The target is a DUF1788 domain-containing protein from the Bacteroidota/Chlorobiota group.

Target sequence: MNLDQLYNYITTRDLLVNARSAGHLPVYLYAYSAAGEDTFAAELRGLTSNLMRTGKTVLHIDLFELVVQILKEDGSFDTLLEVEPENDKGELMNLIDDVANVESVIIPRLKGEIASGSASVLFISGFGKCYPFLRAKKVIAALEQGLSDTPVILFFPGTYDGWSLMLFGTLPEHSYRAINLSGQIHNN

Starting sequence of the 63-residue minibinder: MKEKLIELVKKVMKIYRKQPEERFKEKLKNGGGDPEELEKEYRAKILLLTIFFEAVIDEIKAQ

This is the structural model for those sequences.
Amino acid sequence: MNLDQLYNYITTRDLLVNARSAGHLPVYLYAYSAAGEDTFAAELRGLTSNLMRTGKTVLHIDLFELVVQILKEDGSFDTLLEVEPENDKGELMNLIDDVANVESVIIPRLKGEIASGSASVLFISGFGKCYPFLRAKKVIAALEQGLSDTPVILFFPGTYDGWSLMLFGTLPEHSYRAINLSGQIHNN
Amino acid sequence: MKEKLIELVKKVMKIYRKQPEERFKEKLKNGGGDPEELEKEYRAKILLLTIFFEAVIDEIKAQ
Repeated sequence: MNLDQLYNYITTRDLLVNARSAGHLPVYLYAYSAAGEDTFAAELRGLTSNLMRTGKTVLHIDLFELVVQILKEDGSFDTLLEVEPENDKGELMNLIDDVANVESVIIPRLKGEIASGSASVLFISGFGKCYPFLRAKKVIAALEQGLSDTPVILFFPGTYDGWSLMLFGTLPEHSYRAINLSGQIHNN
Repeated sequence: MKEKLIELVKKVMKIYRKQPEERFKEKLKNGGGDPEELEKEYRAKILLLTIFFEAVIDEIKAQ
């Protein structure tokens, strides 16, 4: 499935009802090739704009930009360059983990963004830019803990065969239960 | 097999680094802020991406 076909999929269905009538959480996964990321990012912006022209509200969260925003709000983003001599990578990683801690800061912030929205659909992207600091399994677990009336599409640079999720096609994540939208949907 | 995986990750990193670079150039061209602050943002994003991708490579090599 390409993004034009995903547009048709979204606009011809109630994504919430579609998932719930099949006994699934309203969590969908779109796997794409990381090698095409520069083209995909532009295509995803186009999809968002096209959906909004139909009157849908799309909330798009890029996980990397979320991390950057948290660091900026704390004031630590500007200091990254000041405390980053070439040999102090561990110190920088500790700073990021202290300010933008995945469990105590990022996940609660993400849940707050999801819960506050009245969006027709939530898009989550940026998994490839945050690995291994912020892993897809953490985001998926957060979504499973809270029922949402907003359908979610995860845009993941890798492969998914219905139970095995592979970042960049090679780095395994834990298995999970999302509705597969990409090439397997084309074949299904 | 690790060598091909590392090569793939390096190619992906080059793609991801283009995004903040192009955004920085676009904002400079359109007068979207103080050039010094725009450059700091660009460099800090590149630093974050670099740290994360180095951690990916370290994880692959540790296997």

Every structure and outcome here reflects how a prediction model saw the interface, and none was measured in a laboratory.

## Variant 1: L48Y

Once L48Y was introduced, the binder was predicted to bind more weakly. Leu48, on the binder's second helix, had sat among the target's Phe64, Leu71, Leu80 and Ile96. Tyrosine exchanged Leu80 for Val68, and the binder's Phe52 lost touch with Phe64. A large ring with a polar tip probably fitted this hydrophobic pocket poorly.

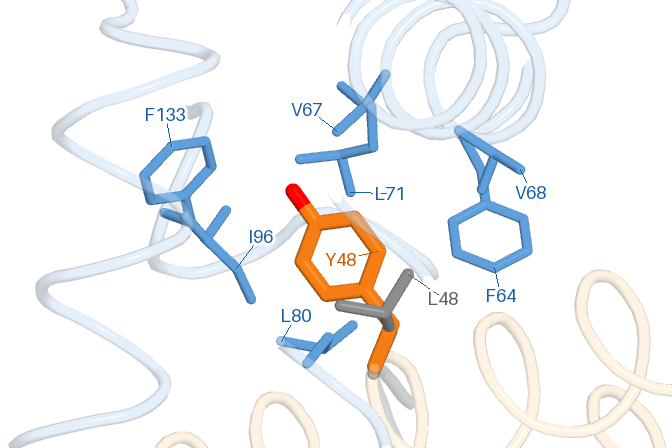
L48Y with the old side chain in gray, the new one in orange and target residues, including Phe64, Val68, Leu71, Leu80 and Ile96, in blue. These views use one predicted model apiece and draw its polar contacts as dashes; a bond that most other predictions lack is treated as absent in the text.

## Variant 2: R43K and A44S

With R43K and A44S, predicted binding stayed put. Lysine lay against the target's Leu81 as arginine had, and serine took over alanine's contact with the target's Phe77. Both mutations roughly preserved size and reach, which may explain the tolerance. Neither was kept.

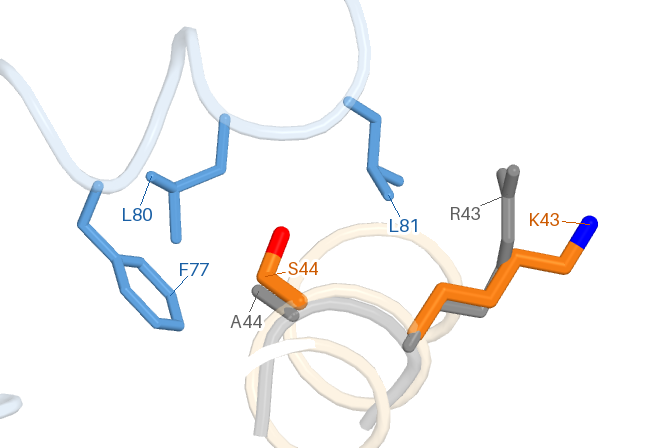
R43K and A44S beside the target's Phe77, Leu80 and Leu81.

## Variant 3: L47D

The model placed L47D level with the working design. Leu47 had touched the target's Leu80, Leu81 and Leu92, whereas the short, charged aspartate found no lasting partner. New contacts elsewhere, such as binder Ile51 with target Phe133, may have compensated, or this leucine mattered less than it appeared to. Leucine stayed.

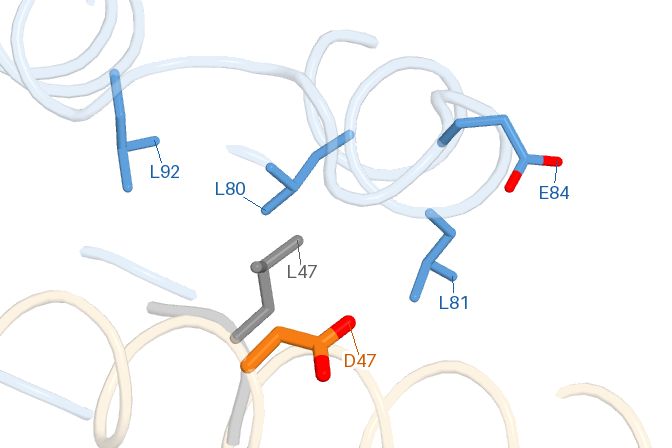
L47D near the target's Leu80, Leu81 and Leu92.

## Variant 4: L49K and E59K

Once L49K and E59K were introduced, predicted binding became far weaker. Lys49 still lay against the target's Phe64 and Lys129, but brought a positive charge to both. Glu59 had formed a hydrogen bond with the target's Tyr131 and a salt bridge with its Arg135; lysine lost both and put a like charge near that arginine. Repulsion was plausible at either site, so the loss could not be assigned to one mutation.

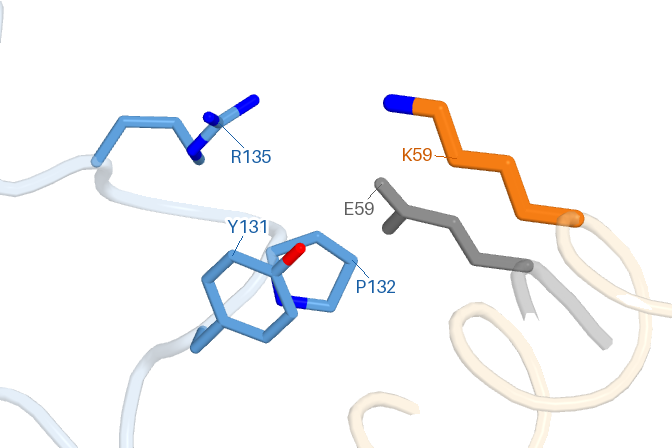
E59K beside the target's Tyr131, Pro132 and Arg135.

## Variant 5: V56Q

With V56Q, predicted binding went up. Val56, late in the second helix, had touched only the target's Tyr131. Glutamine kept that contact, reached the target's Leu171 and formed hydrogen bonds to the backbone of Gly128 and Tyr131. The longer side chain probably filled space that valine could not. This variant became the working design.

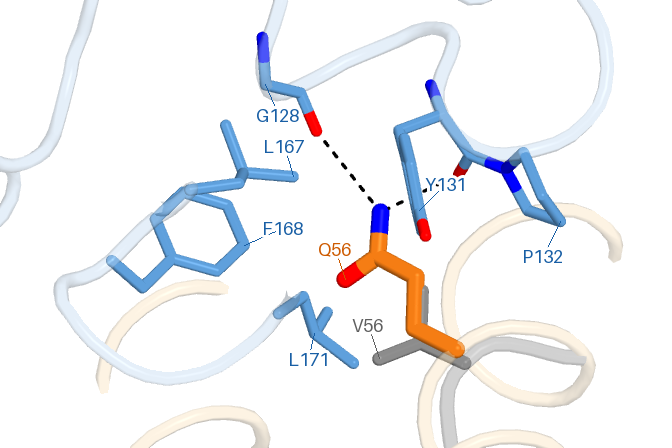
V56Q among the target's Gly128, Tyr131 and Leu171.

## Variant 6: L49F

The prediction for L49F fell below the working design. Phenylalanine met the same target residues as leucine, Phe64 and Lys129. However, the binder's Tyr16 and Phe53 came away from the target's Phe168, and its Gln56 from Leu171. The bulkier ring may have disturbed the neighboring packing.

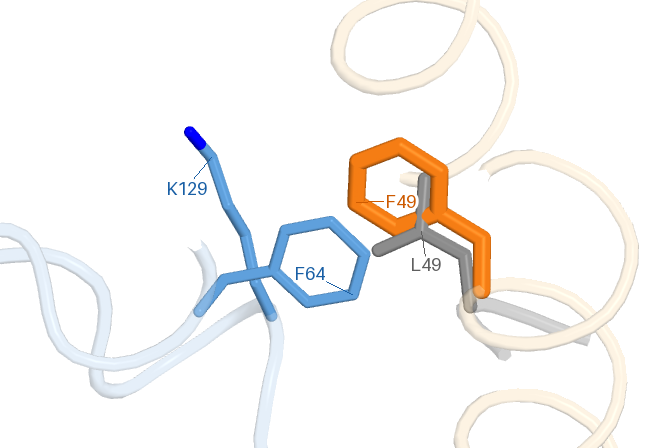
L49F against the target's Phe64 and Lys129.

## Variant 7: E41M and L49T

Once E41M and L49T were introduced, the modelled binder was neither tighter nor weaker. Methionine gave up the salt bridge from Glu41 to the target's Lys72, but still lay along Lys72 and Phe77 and added Val68. The small Thr49 only grazed the target's Phe64. A gain at one site could have masked a loss at the other, and neither mutation was retained.

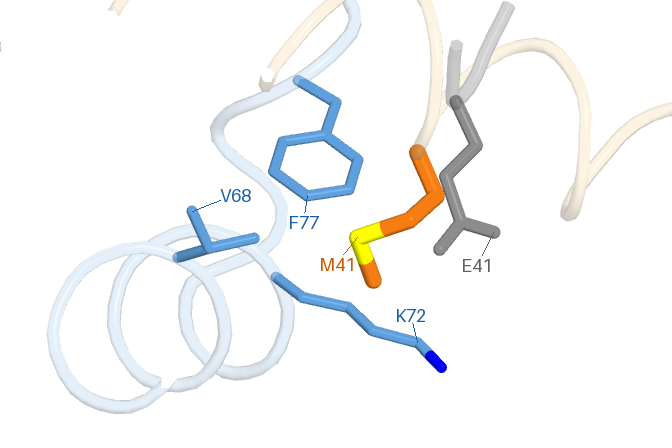
E41M beside the target's Val68, Lys72 and Phe77.

## Variant 8: V12W

With V12W, predicted binding went down. Tryptophan touched the same target residues as this first-helix valine, Ala34 and Phe168, while the binder's nearby Ile15 lost the target's Ala35 and Glu37. The large indole found no new partner and may have nudged the helix out of place.

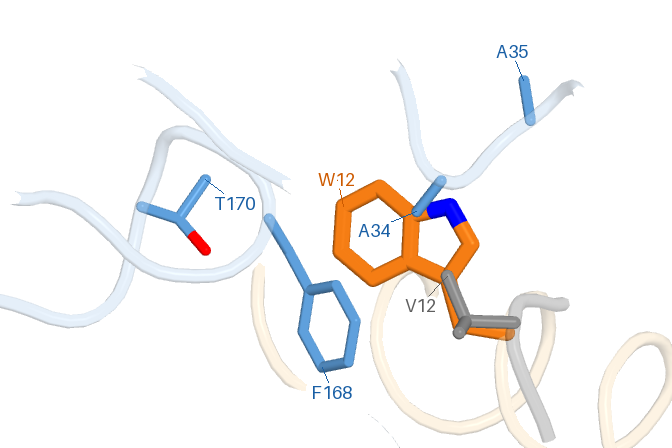
V12W near the target's Ala34, Ala35 and Phe168.

## Variant 9: E41F and Q56M

The model put E41F with Q56M on a par with the working design. Phe41 traded the salt bridge for packing on the target's Val68, Lys72 and Phe77. Met56 lost glutamine's backbone hydrogen bonds, but kept the target's Tyr131 and Leu171 and added Phe168. Packing could apparently stand in for polar contacts, although the two effects were not separated. Neither was kept.

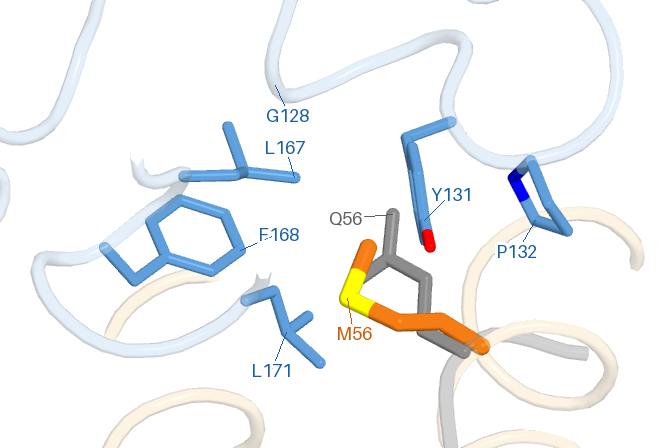
Q56M among the target's Tyr131, Phe168 and Leu171.

## Variant 10: L47R and L49E

Once L47R and L49E were introduced, the binder was expected to bind more weakly. Arg47 formed hydrogen bonds to the backbone of the target's Leu80 and Val83, and Glu49 turned leucine's packing on the target's Lys129 into a salt bridge. Meanwhile, the binder's Phe53 and Gln56 lost the target's Phe168 and Leu171, respectively. Position 47 had already accepted a charge, so a glutamate against the target's Phe64 was the likelier, though unproven, cause.

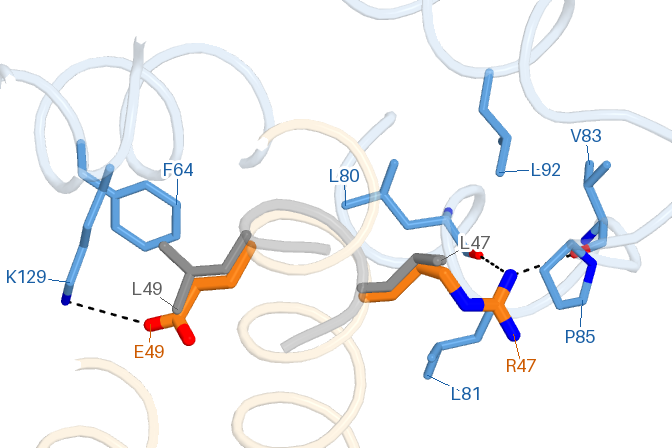
L47R and L49E with the target's Phe64, Leu80, Val83 and Lys129.

## Variant 11: I15V

With I15V, predicted binding held steady. On the first helix, valine kept isoleucine's contact with the target's Glu37 and exchanged Ala35 for Asp38. This largely acidic patch seemed indifferent to the loss of a methyl group. Isoleucine remained.

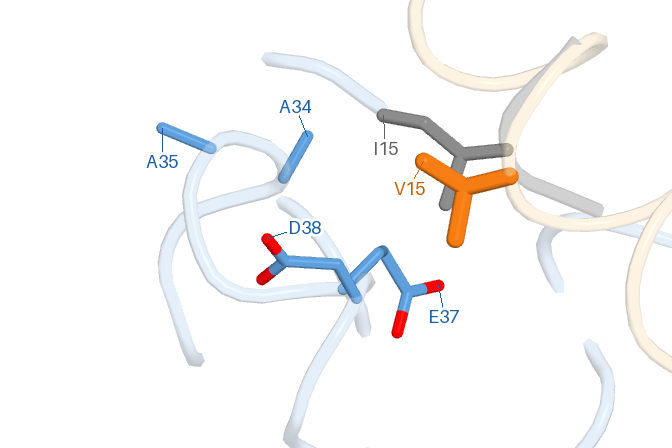
I15V beside the target's Ala35, Glu37 and Asp38.

## Variant 12: E7Q and L49I

The prediction placed E7Q with L49I below the working design. Position 7 had no stable target partner before or after. Ile49 kept the target's Phe64 but lost Lys129, and the binder's Gln56 and Glu59 both left the target's Leu171. Isoleucine's shape was the more obvious suspect, yet threonine, branched the same way, had been tolerated alongside E41M. The contacts did not settle the difference.

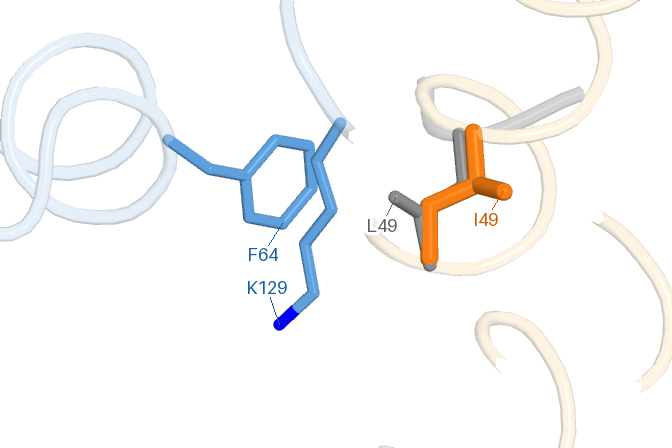
L49I near the target's Phe64 and Lys129.

## Variant 13: E41L and F52Y

Once E41L and F52Y were introduced, the predicted strength of binding was about the same. Leu41 retained the target's Phe77 but lost Lys72. Tyr52 kept the target's Cys130 and Phe133 while giving up Phe64 and Met93. A new hydrogen bond from the binder's Gln63 to the backbone of target Thr170 may have helped offset these losses. The pair was not adopted.

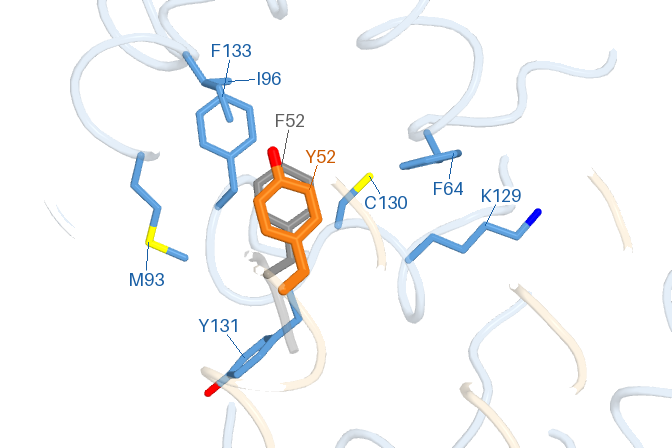
F52Y among the target's Phe64, Met93, Cys130 and Phe133.

## Variant 14: Q56E

With Q56E, predicted binding stayed where it was. Glutamate cannot donate hydrogen bonds as an amide does, and the links to the target's backbone disappeared, but packing on its Tyr131 and Leu171 remained. Together with the methionine variant, this suggested that reach mattered more here than hydrogen bonding. Glutamine stayed.

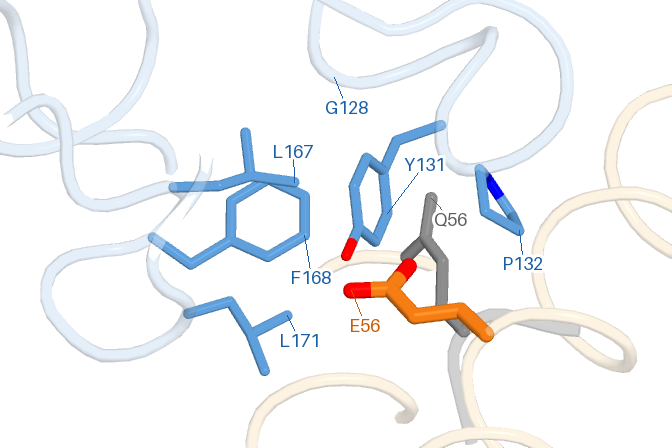
Q56E beside the target's Gly128, Tyr131 and Leu171.

## Variant 15: L48I

The model rated L48I even with the working design. Isoleucine kept the target's Phe64 and Ile96, and replaced leucine's contact with Leu71 by contacts with Phe77 and Leu80. Unlike tyrosine, it preserved leucine's size and nonpolar character, which probably suited the pocket. Leucine was retained.

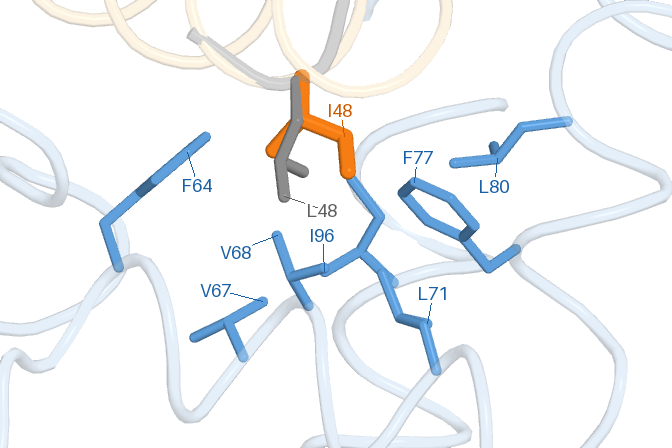
L48I among the target's Phe64, Leu71, Phe77, Leu80 and Ile96.

## Variant 16: L5K and A55L

Once L5K and A55L were introduced, the binder was predicted to bind more tightly. Lys5 touched the target's Thr170 just as leucine had. Ala55 had reached only the target's Pro132, whereas leucine also met Met93, and a salt bridge appeared between binder Lys40 and target Asp78. Added hydrophobic packing at position 55 was a plausible reason, but neither mutation was tried alone. Both entered the working design.

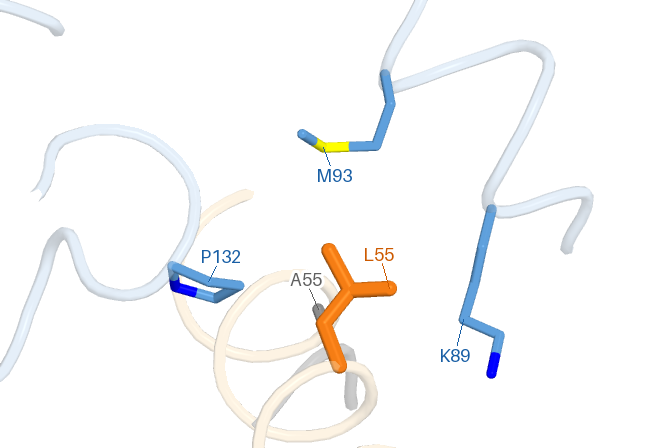
A55L beside the target's Lys89, Met93 and Pro132.

## Variant 17: K45P

With K45P, predicted binding dropped. Proline still touched the target's Phe64 and Val68, but lost lysine's salt bridge to the target's Glu65. It also lacks the backbone NH needed within a helix, so distortion of the second helix may have added to the cost.

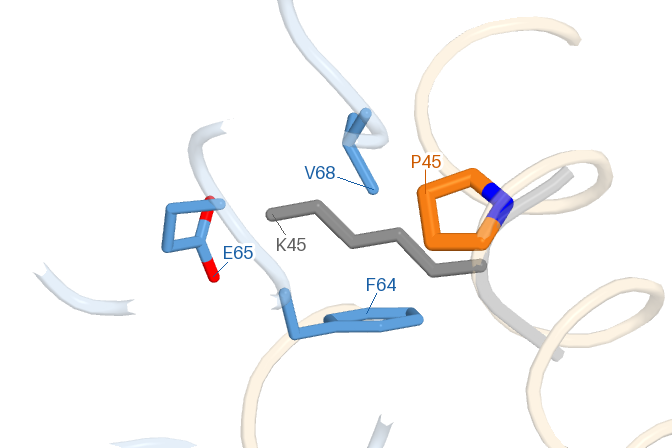
K45P near the target's Phe64, Glu65 and Val68.

## The resulting design and its lessons

The best design overall was variant 16, which carried L5K, A55L and V56Q. It was predicted to bind better than the starting design, and its interface was modelled with confidence.

Final sequence: MKEKKIELVKKVMKIYRKQPEERFKEKLKNGGGDPEELEKEYRAKILLLTIFFELQIDEIKAQ

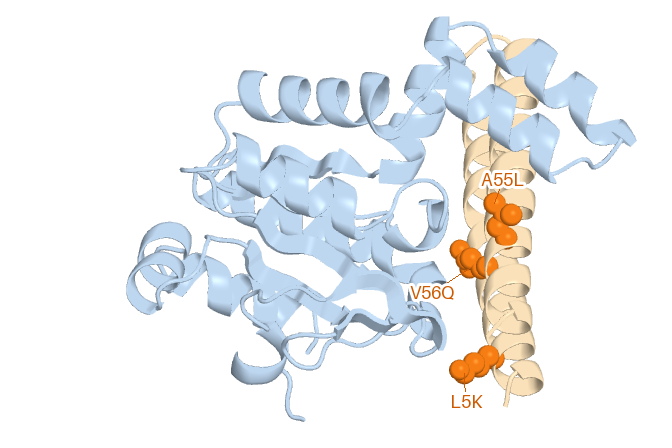
The whole final complex, with the target in pale blue, the binder in pale orange and the side chains that differ from the start as orange spheres.

The predictions favored an interface carried mainly by the binder's second helix. Its center called for leucine or isoleucine at 48, in the pocket lined by the target's Phe64 and Ile96, leucine at 49 against Phe64 and Lys129, and an aromatic ring at 52 against Cys130 and Phe133. Both improvements involved longer side chains late in this helix: glutamine at 56, reaching the target's Tyr131 and Leu171, and leucine at 55, reaching Met93, though the latter came paired with L5K.

The modelled interface also favored keeping Lys45 opposite the target's Glu65, Glu59 beside its Tyr131, and a compact residue at 12 against its Ala34 and Phe168. Binder positions 15, 41, 43, 44 and 47 accepted some substitutions, though several only in pairs. The predictions argued against larger aromatic side chains at 12, 48 and 49, proline at 45, and above all lysines together at 49 and 59, facing the target's Lys129 and Arg135.